Side-chain swaps in a minibinder against a Mesorhizobium gas vesicle protein

The target is a gas vesicle protein, or possibly one domain of it, from an unclassified Mesorhizobium. The binder is a 78-residue minibinder. All structures and binding effects described here are computed, and none is measured.

Target sequence: MDDQSQNEAARSAIEDRTDAFIRSLAEYANGAGLGVGITVLSHGMLVSGITMSNVDFFKQAKDKWSEATPLNGASEVAEDAKKLLLGHADNMMQLMRDFNAKGRDQDPPDFDLPVYLHLQDARIMAPGQPSIKVDYWRCRIDQISGFTLGQITD

Starting binder: SPLGVPLRLGGLDDPEEREGYLRYAEYMAARNDRLADELERSPEGRTPAGRELIRVLRFLRDIFREVVRQIREVRARD

Computed backbone of the complex, before any changes:
Amino acid sequence: MDDQSQNEAARSAIEDRTDAFIRSLAEYANGAGLGVGITVLSHGMLVSGITMSNVDFFKQAKDKWSEATPLNGASEVAEDAKKLLLGHADNMMQLMRDFNAKGRDQDPPDFDLPVYLHLQDARIMAPGQPSIKVDYWRCRIDQISGFTLGQITD
Amino acid sequence: SPLGVPLRLGGLDDPEEREGYLRYAEYMAARNDRLADELERSPEGRTPAGRELIRVLRFLRDIFREVVRQIREVRARD
């Protein structure tokens, strides 16, 4: 099996395990910045939020992390660790920008199958527990066992 | 909006991504419009399933047309 055949087999296996509608919403978010309210079931928890692009997710996460107060005050080690984390976020953003630009430049546009769904204004709900608000959430599409359109709010 | 809630667009403060979003949304609106028209002229479009697919394609067209409109509005304010 050559590399092209192996890639086609891997793509087919992902398509078998993931919901095509969720993949489309992830693509629309990455491709056009489209935000849609959705609630997904993953690992026994409901996660509710608004879809967002992968690039925007890391941009917002980086901005939030850059504003974070170091854990034990301003030590040189803590500041060095923060810089490394922010640099990693920049690398991830650039890879995702390049990936999305490549996908948009094809005719027709061709985004590889998304692996993750990114949510903003998210709420995590587990049985018997108060809900937890988070600004941003990233989850694997192949770990979503159910969904409905619409964001659950207070 | 067609989804019963306002469409939310994110990341529009990034001009490079915004231009990419615009190009993609314009393509998707035109593609879904064309596919719906092609299906409507075919025998497959006369079936109940075909008529429903036409509705879905035109719904998506309208969503992406609204995305284009909102991106152009943001662009004009810059």
């Amino acid at each position: 099996m050559d590399d092209q055949s192996q890639n086609e087999a891997a793509r087919s296996a992902i398509e078998d395990r993931t919901d095509a509608f969720i993949r489309s919403l992830a693509e629309y978010a990455n491709g056009a910045g489209l935000g849609v309210g959705i609630t997904v079931l993953s690992h026994g928890m409901l996660v509710s939020g608004i879809t967002m692009s992968n690039v925007d997710f890391f941009k917002q996460a980086k901005d939030k992390w850059s504003e974070a107060t170091p854990l034990n005050g301003a030590s040189e080690v803590a500041e060095d660790a923060k810089k490394l984390l922010l640099g990693h976020a920049d690398n991830m953003m650039q890879l995702m920008r390049d990936f999305n630009a490549k996908g948009r430049d094809q005719d027709p546009p061709d985004f590889d199958l998304p692996v993750y769904l990114h949510l903003q204004d998210a709420r995590i709900m587990a049985p018997g527990q108060p809900s937890i608000k988070v600004d941003y959430w990233r989850c694997r599409i192949d770990q979503i066992s159910g969904f409905t359109l619409g964001q659950i709010t207070d | 909006s067609p989804l019963g809630v306002p469409l939310r667009l994110g990341g529009l403060d990034d001009p490079e991504e915004r231009e990419g979003y615009l190009r993609y949304a314009e393509y998707m609106a035109a593609r879904n419009d064309r596919l719906a028209d092609e299906l409507e002229r075919s025998p497959e479009g006369r079936t109940p399933a075909g008529r429903e697919l036409i509705r879905v394609l035109r719904f998506l067209r309208d969503i992406f047309r609204e995305v284009v409109r909102q991106i152009r509005e943001v662009r004009a304010r810059d």

The site on the target centres on a helix carrying Glu27, Tyr28, Gly31 and Ala32, followed by a loop of Gly33, Leu34 and Gly35. Around these lie Ile50, Val55, Arg97, Gln120, Asp121 and a loop running from Arg104 to Phe111. The binder meets this surface with its N-terminal loop and first two helices. Each mutant is made from, and compared with, the best design so far, called the current lead. Swaps always refer to the binder.

(1) Leu60Asn with Phe64Asn is predicted to bind much worse. In the current lead, these second-helix residues face the target's Tyr28, Phe64 resting against it and Leu60 grazing it. The mutant has no reliable modelled position on the target. Small amides are probably poor substitutes for hydrocarbon beside an aromatic ring, though the share of each swap is unknown.

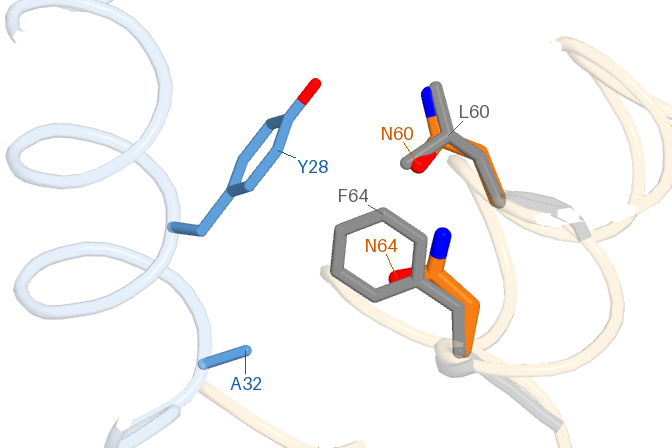
Leu60Asn and Phe64Asn, overlaid on the earlier pose near target Tyr28 and Ala32, with old side chains gray, new ones orange and target residues blue. These views use one predicted model apiece and draw its polar contacts as dashes; the text follows the consensus of the predictions, so the two can differ.

(2) Tyr24Phe with Tyr27Phe is expected to hurt. Tyr24, on the first helix, hydrogen-bonds to the target's Glu27 and lies against its Gly31, Ala32, Arg104, Pro109 and Phe111. Phe24 keeps part of this packing and reaches the target's Tyr28, but loses Glu27, Arg104 and Pro109. Phe27 meets the target's Pro108 and Pro109 just as tyrosine does, so the missing hydroxyl at position 24 is the likelier cause.

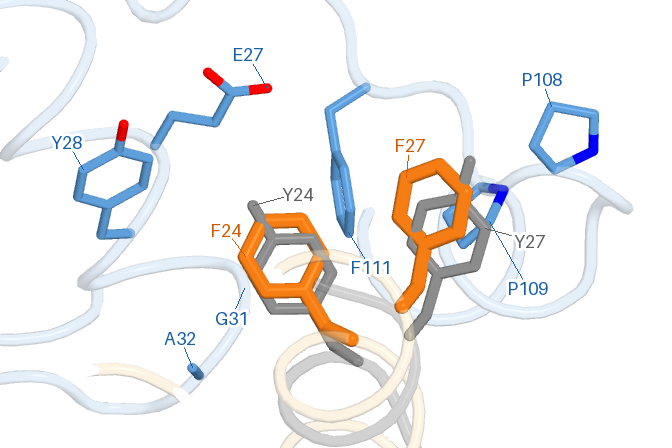
Tyr24Phe and Tyr27Phe with target Glu27, Tyr28, Gly31, Ala32, Pro108, Pro109 and Phe111.

(3) The Leu9Lys and Val67Ala mutant is a poorer predicted binder. Leu9 covers the target's Leu34, and Val67 brushes its Ala32 and Leu34, whereas neither replacement holds a lasting contact. The binder's loop gains some packing through Leu3, Val5 and Leu7, but Arg8 and Gly10 lose their backbone hydrogen bonds to the target's Gly35 and Gly33. Nonpolar contact with Leu34 may be what keeps this loop aligned.

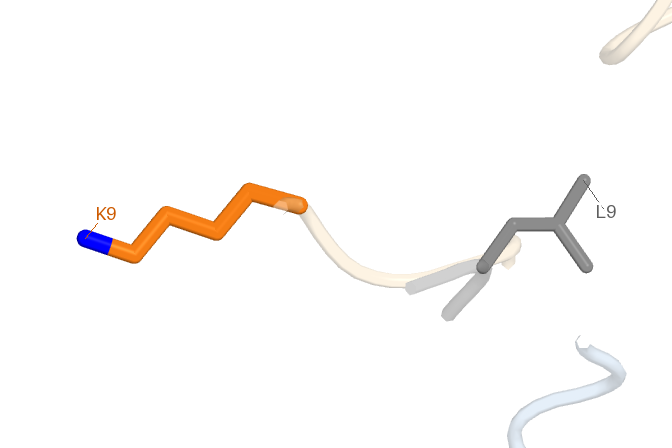
Leu9Lys, with the old binder overlaid on the new pose and no target residue near enough to show.

(4) Arg8Asp with Leu60His underperforms badly in silico. Arg8 pairs backbones with the target's Gly35, leans on its Ile50 and forms a salt bridge with its Asp121. The mutant cannot be placed with confidence. Aspartate would set like charges together at Asp121, and histidine adds polarity near the target's Tyr28, so either swap could be responsible.

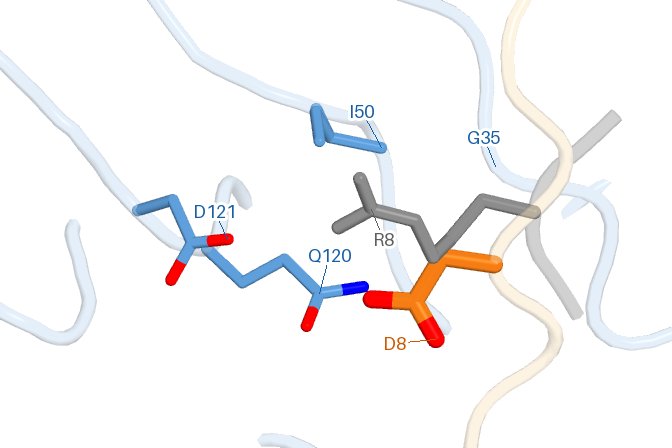
Arg8Asp, overlaid on the earlier pose, with target Gly35, Ile50, Gln120 and Asp121.

(5) Phe64Tyr alone is predicted to be very harmful. Phenylalanine sits against the target's Tyr28, and adding just a hydroxyl leaves the complex without a dependable modelled arrangement. The position appears to need a fully nonpolar side chain, perhaps because a polar group finds neither room nor a partner there.

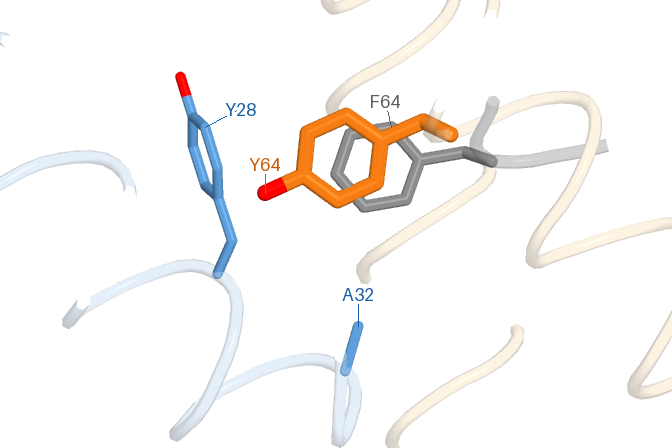
Phe64Tyr with target Tyr28 and Ala32.

(6) Together, Leu9Gln and Tyr24His are predicted to bind far worse. The swaps remove the leucine that covers the target's Leu34 and the tyrosine that spans its Glu27 and Phe111, and no convincing complex emerges. Glutamine is polar, and histidine is shorter and more polar than tyrosine, so both contacts may suffer.

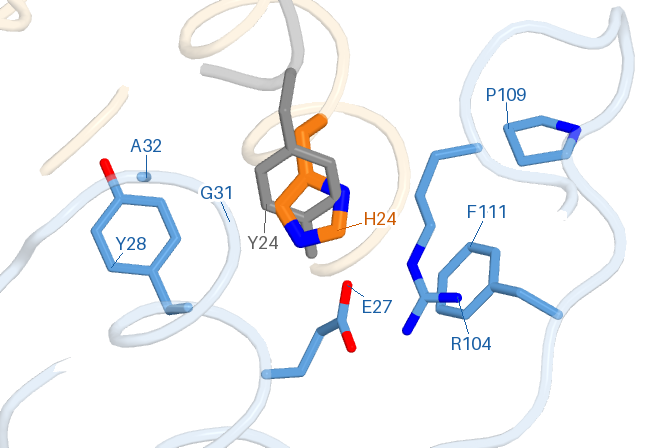
Tyr24His with target Glu27, Tyr28, Gly31, Ala32, Arg104, Pro109 and Phe111.

(7) Tyr21Leu with Tyr24Asn is expected to hurt severely. Tyr21 lies over the target's Gly31, Ala32, Gly33 and Arg104 and hydrogen-bonds to its Ser53. With both tyrosines replaced, the binder's placement is uncertain. Asparagine probably cannot match the reach or surface of Tyr24, and the effect of Leu21 cannot be separated from that loss.

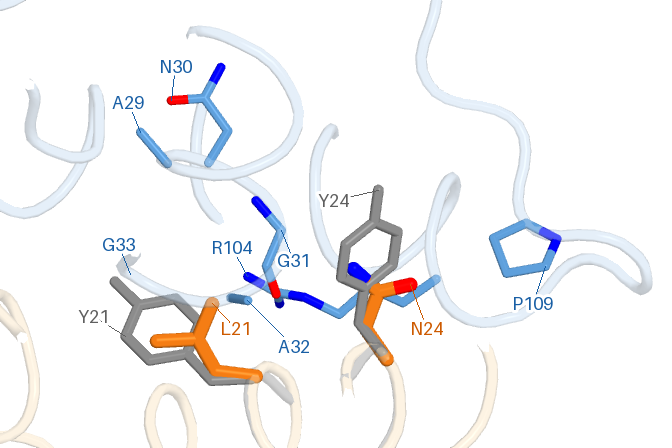
Tyr21Leu and Tyr24Asn, overlaid on the earlier pose, with target Ala29 to Gly33, Arg104 and Pro109.

(8) Arg8Lys with Glu17Gln is predicted to be harmless, with no clear gain. Lys8 preserves the backbone bond to the target's Gly35, the contact with Ile50 and the salt bridge to Asp121, which suggests that either positive side chain serves. Gln17 stays against the target's Val55 but trades salt bridges with Arg97 and Arg104 for hydrogen bonds to Asp56 and Lys59. The current lead is kept.

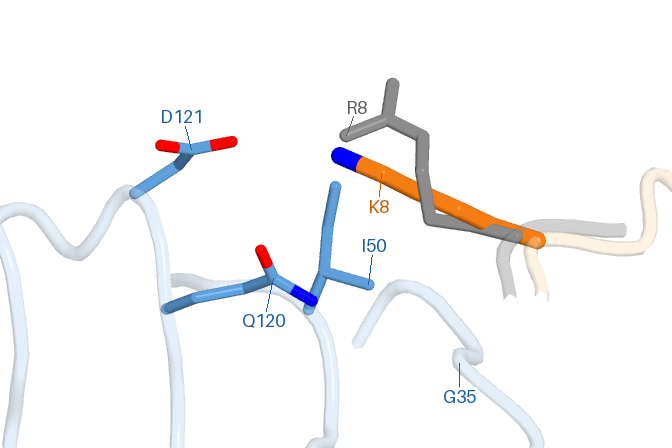
Arg8Lys with target Gly35, Ile50, Gln120 and Asp121.

(9) Asp13Glu with Tyr27Arg performs about the same in silico and is not adopted. Position 13 loses its salt bridge to the target's Lys59. Arg27 leaves the target's prolines, hydrogen-bonds to the backbone of its Gly103, Arg104 and Gln106, and pairs with its Asp107. Meanwhile, the binder's Tyr24 loses touch with the target's Pro109 and Phe111. The new polar contacts may only offset those lost.

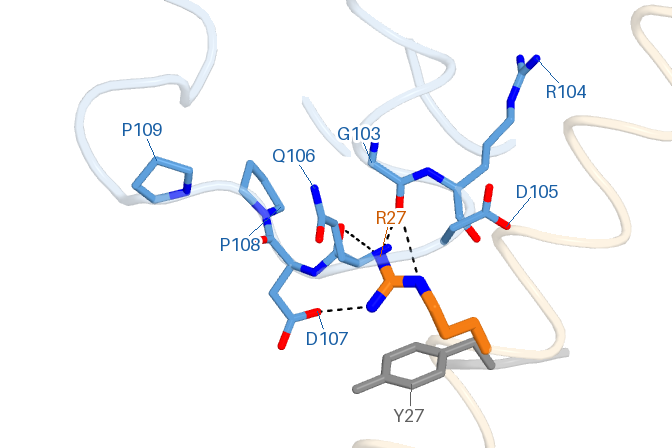
Tyr27Arg with the target loop from Gly103 to Pro109.

(10) Gly11Asn with Val67Phe leaves predicted binding essentially unchanged. Asn11 keeps the backbone hydrogen bond that glycine makes to the target's Asp56. Phe67 reaches the target's Leu34 more fully than valine, but the binder's Leu9 loses that contact and Asp13 loses its salt bridge. One nonpolar group seems simply to replace another, and the current lead stands.

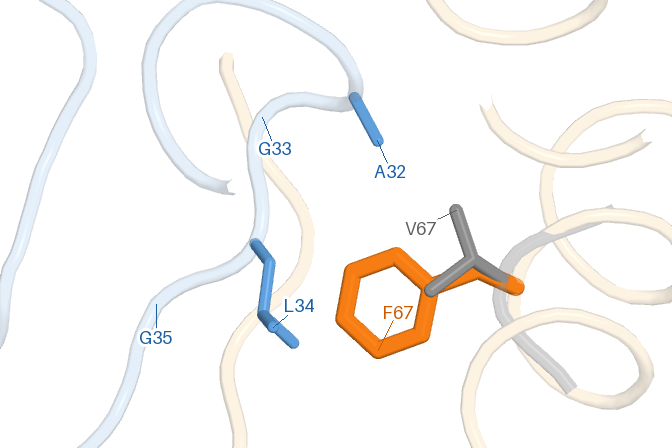
Val67Phe with target Ala32, Gly33, Leu34 and Gly35.

(11) Gly20Ala with Tyr21Arg is predicted to bind better and becomes the current lead. Arg21 retains tyrosine's contacts with the target's Ala32, Gly33 and Ser53 and adds a salt bridge to Asp56. Ala20 just reaches the target's Gly31, while the backbone bond from position 20 to its Arg104 disappears. The binder's Tyr27 gains contact with the target's Phe111. The new charge pair may help, as may alanine's greater preference for helices.

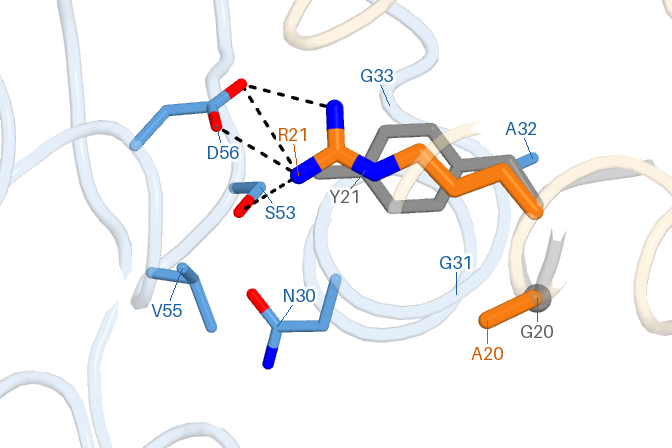
Gly20Ala and Tyr21Arg with target Asn30 to Gly33, Ser53, Val55 and Asp56.

(12) On its own, Tyr27Ile is predicted to be helpful, and it is carried forward. Isoleucine keeps the tyrosine's contacts with the target's Pro109 and Phe111 and also meets its Arg104. The binder's Glu17 and Arg23 gain salt bridges to the target's Arg97 and Asp105, although Gly11 loses its bond to Asp56. A compact, branched side chain may let the helix settle more comfortably against this target loop.

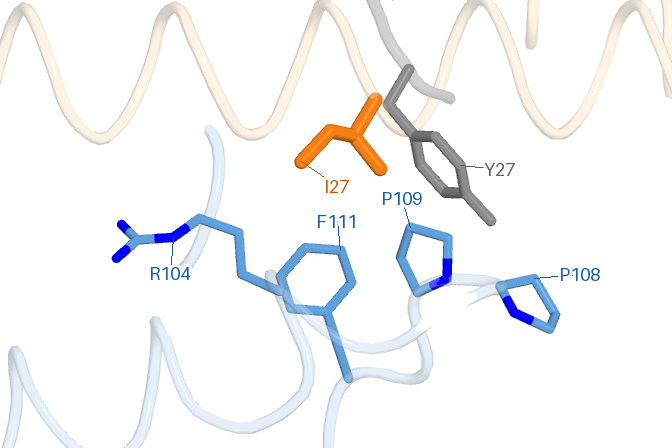
Tyr27Ile with target Arg104, Pro108, Pro109 and Phe111.

(13) Arg21His with Arg23Ala outperforms the current lead in silico and replaces it. His21 lies against the target's Gly31 and Ala32, giving up arginine's bonds to Ser53 and Asp56. Ala23 loses the salt bridge to the target's Asp105 but also removes a positive charge from beside its Arg104. The binder's Ile63 gains contact with the target's Leu34. Relief of repulsion or a closer fit could explain the gain, and the Asp56 salt bridge appears dispensable.

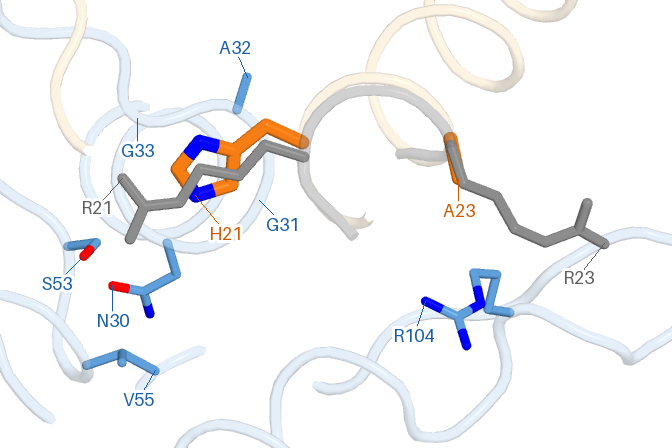
Arg21His and Arg23Ala with target Asn30 to Gly33, Ser53, Val55 and Arg104.

(14) The Tyr24Trp and Ile27Gln mutant is a much poorer predicted binder. Trp24 covers the same target residues as tyrosine, plus Arg104, but lacks the hydrogen bond to the target's Glu27. Gln27 bonds to the backbone of the target's Arg104 and leaves Pro109 and Phe111. The binder's Arg31 also loses its hydrogen bond to that proline's backbone. Extra bulk apparently does not make up for these losses.

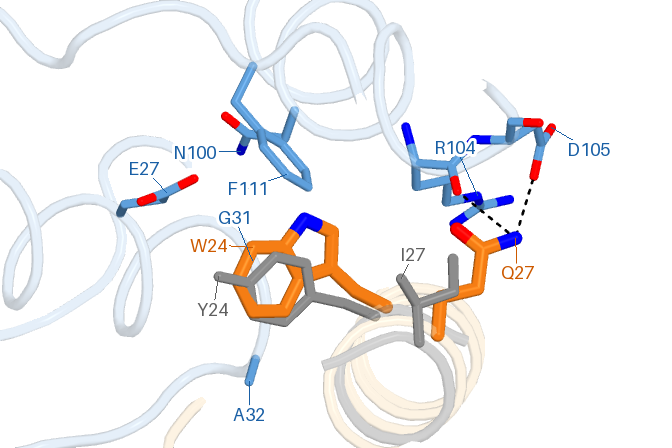
Tyr24Trp and Ile27Gln with target Glu27, Gly31, Ala32, Asn100, Arg104, Asp105 and Phe111.

(15) The single swap Tyr24Asp is predicted to bind much worse. Aspartate forms a salt bridge with the target's Arg104 and still touches its Gly31 and Phe111, but loses its Glu27, Tyr28 and Ala32. The binder shifts, and its Glu17 leaves the target's Val55. Tyrosine's ring and hydroxyl seem to position the helix in a way that a charge pair cannot.

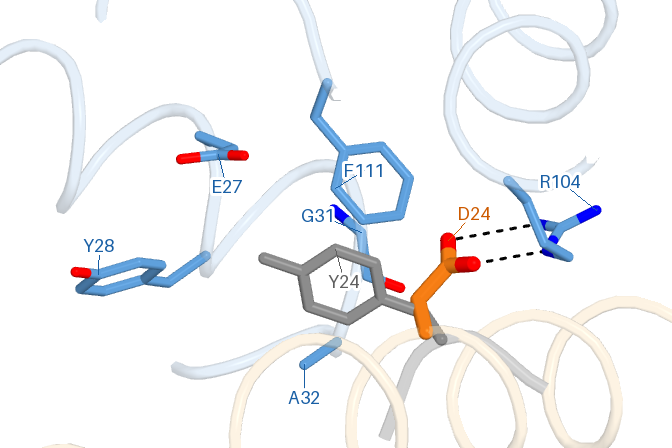
Tyr24Asp with target Glu27, Tyr28, Gly31, Ala32, Arg104 and Phe111.

(16) Ile27Arg with Arg31Trp is expected to hurt. Arg27 again finds the target's loop backbone and Asp107, and it keeps Pro109 but not Phe111. Trp31 rests on the target's Pro108 in place of arginine's hydrogen bond to the Pro109 backbone. Arginine at position 27 was tolerated in mutant 9, but here it displaces the more favorable isoleucine, so both swaps may contribute.

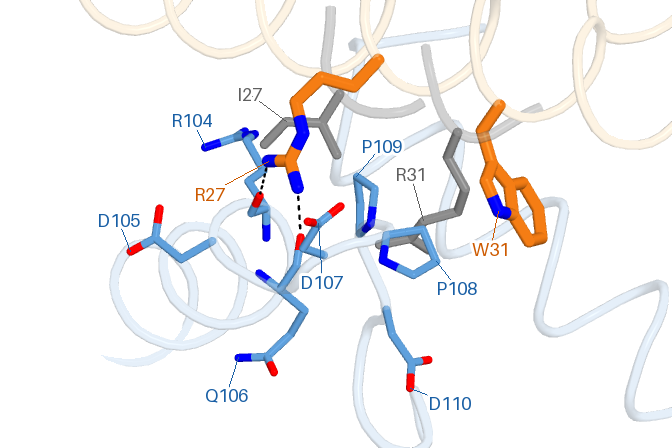
Ile27Arg and Arg31Trp with the target loop from Arg104 to Asp110.

(17) Leu7Phe with Arg31Pro underperforms by a wide margin in silico. Phe7 makes fuller contact with the target's Leu34 than leucine does, while Pro31 only skims its Pro109 and loses the hydrogen bond there. The contact changes alone hardly explain so large a drop. Proline may disrupt the binder's first helix, though neither swap is tested alone.

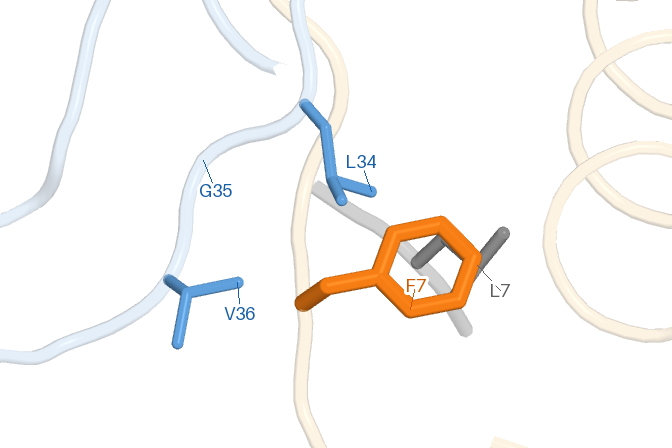
Leu7Phe with target Leu34, Gly35 and Val36.

(18) Leu7Met with Leu9Asp is predicted to be strongly harmful. Met7 touches the target's Gly33 instead of Leu34, and Asp9 makes no persistent contact. The binder moves, and the backbone bonds from its Arg8 and Gly10 to the target's Gly35 and Gly33 break. The same bonds are lost in mutant 3, which supports the idea that a charge at position 9 unseats the loop.

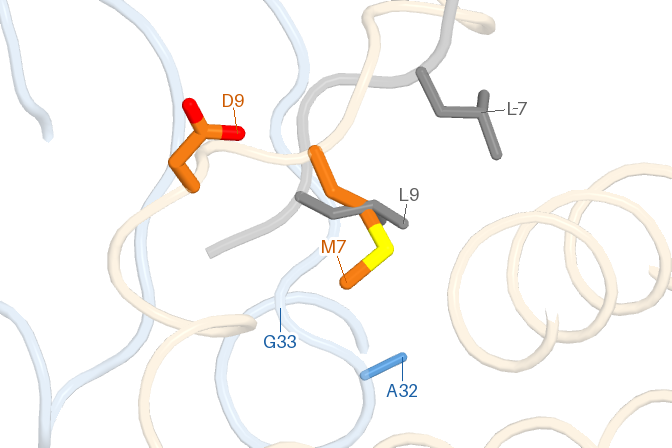
Leu7Met and Leu9Asp, with the old binder overlaid on the new pose, near target Ala32 and Gly33.

(19) Ile27Val with Val67Ile is predicted to be harmless but no better, and is not kept. Val27 retains the target's Pro109 and Phe111 and touches its Arg104, while Ile67 meets its Ala32 more fully. In exchange, the binder's Arg31 loses its hydrogen bond and Ile63 leaves the target's Leu34. Both positions seem to accept small changes among branched nonpolar side chains.

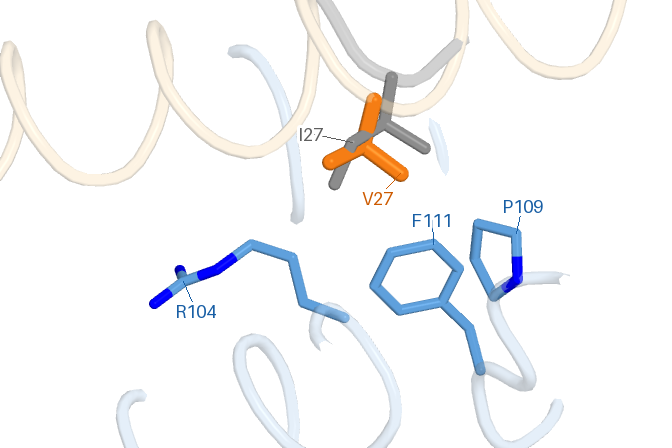
Ile27Val with target Arg104, Pro109 and Phe111.

The best design overall is mutant 13, which differs from the start by Gly20Ala, Tyr21His, Arg23Ala and Tyr27Ile. It is predicted to bind far better than the starting binder, and its interface is modelled with confidence.

Final binder: SPLGVPLRLGGLDDPEEREAHLAYAEIMAARNDRLADELERSPEGRTPAGRELIRVLRFLRDIFREVVRQIREVRARD

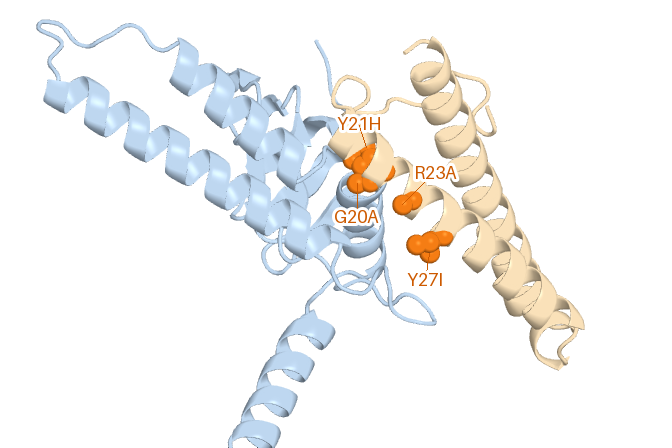
The final complex, with the target pale blue, the binder pale orange and side chains that differ from the start as orange spheres.

Against this target, the predictions favor a largely nonpolar interface located by well-placed hydrogen bonds. On the binder's first helix, they favor tyrosine at position 24, with its ring over the target's Gly31, Ala32 and Phe111 and its hydroxyl at the target's Glu27. Binder position 27 suits a branched nonpolar residue against the target's Pro109 and Phe111. The best design also has histidine at 21, alanines at 20 and 23, and Arg31 bonded to the target's backbone, although their individual contributions are unresolved.

In the binder's loop, the predictions favor arginine or lysine at position 8 opposite the target's Asp121, leucine at 9 over its Leu34, and intact backbone pairing with its Gly33 and Gly35. On the second helix, they favor Phe64 and Leu60 beside the target's Tyr28. They disfavor even an added hydroxyl at 64 and any tested replacement of Tyr24. Judging from paired swaps, they also disfavor polar residues at 9 and 60, a negative charge at 8 and proline at 31.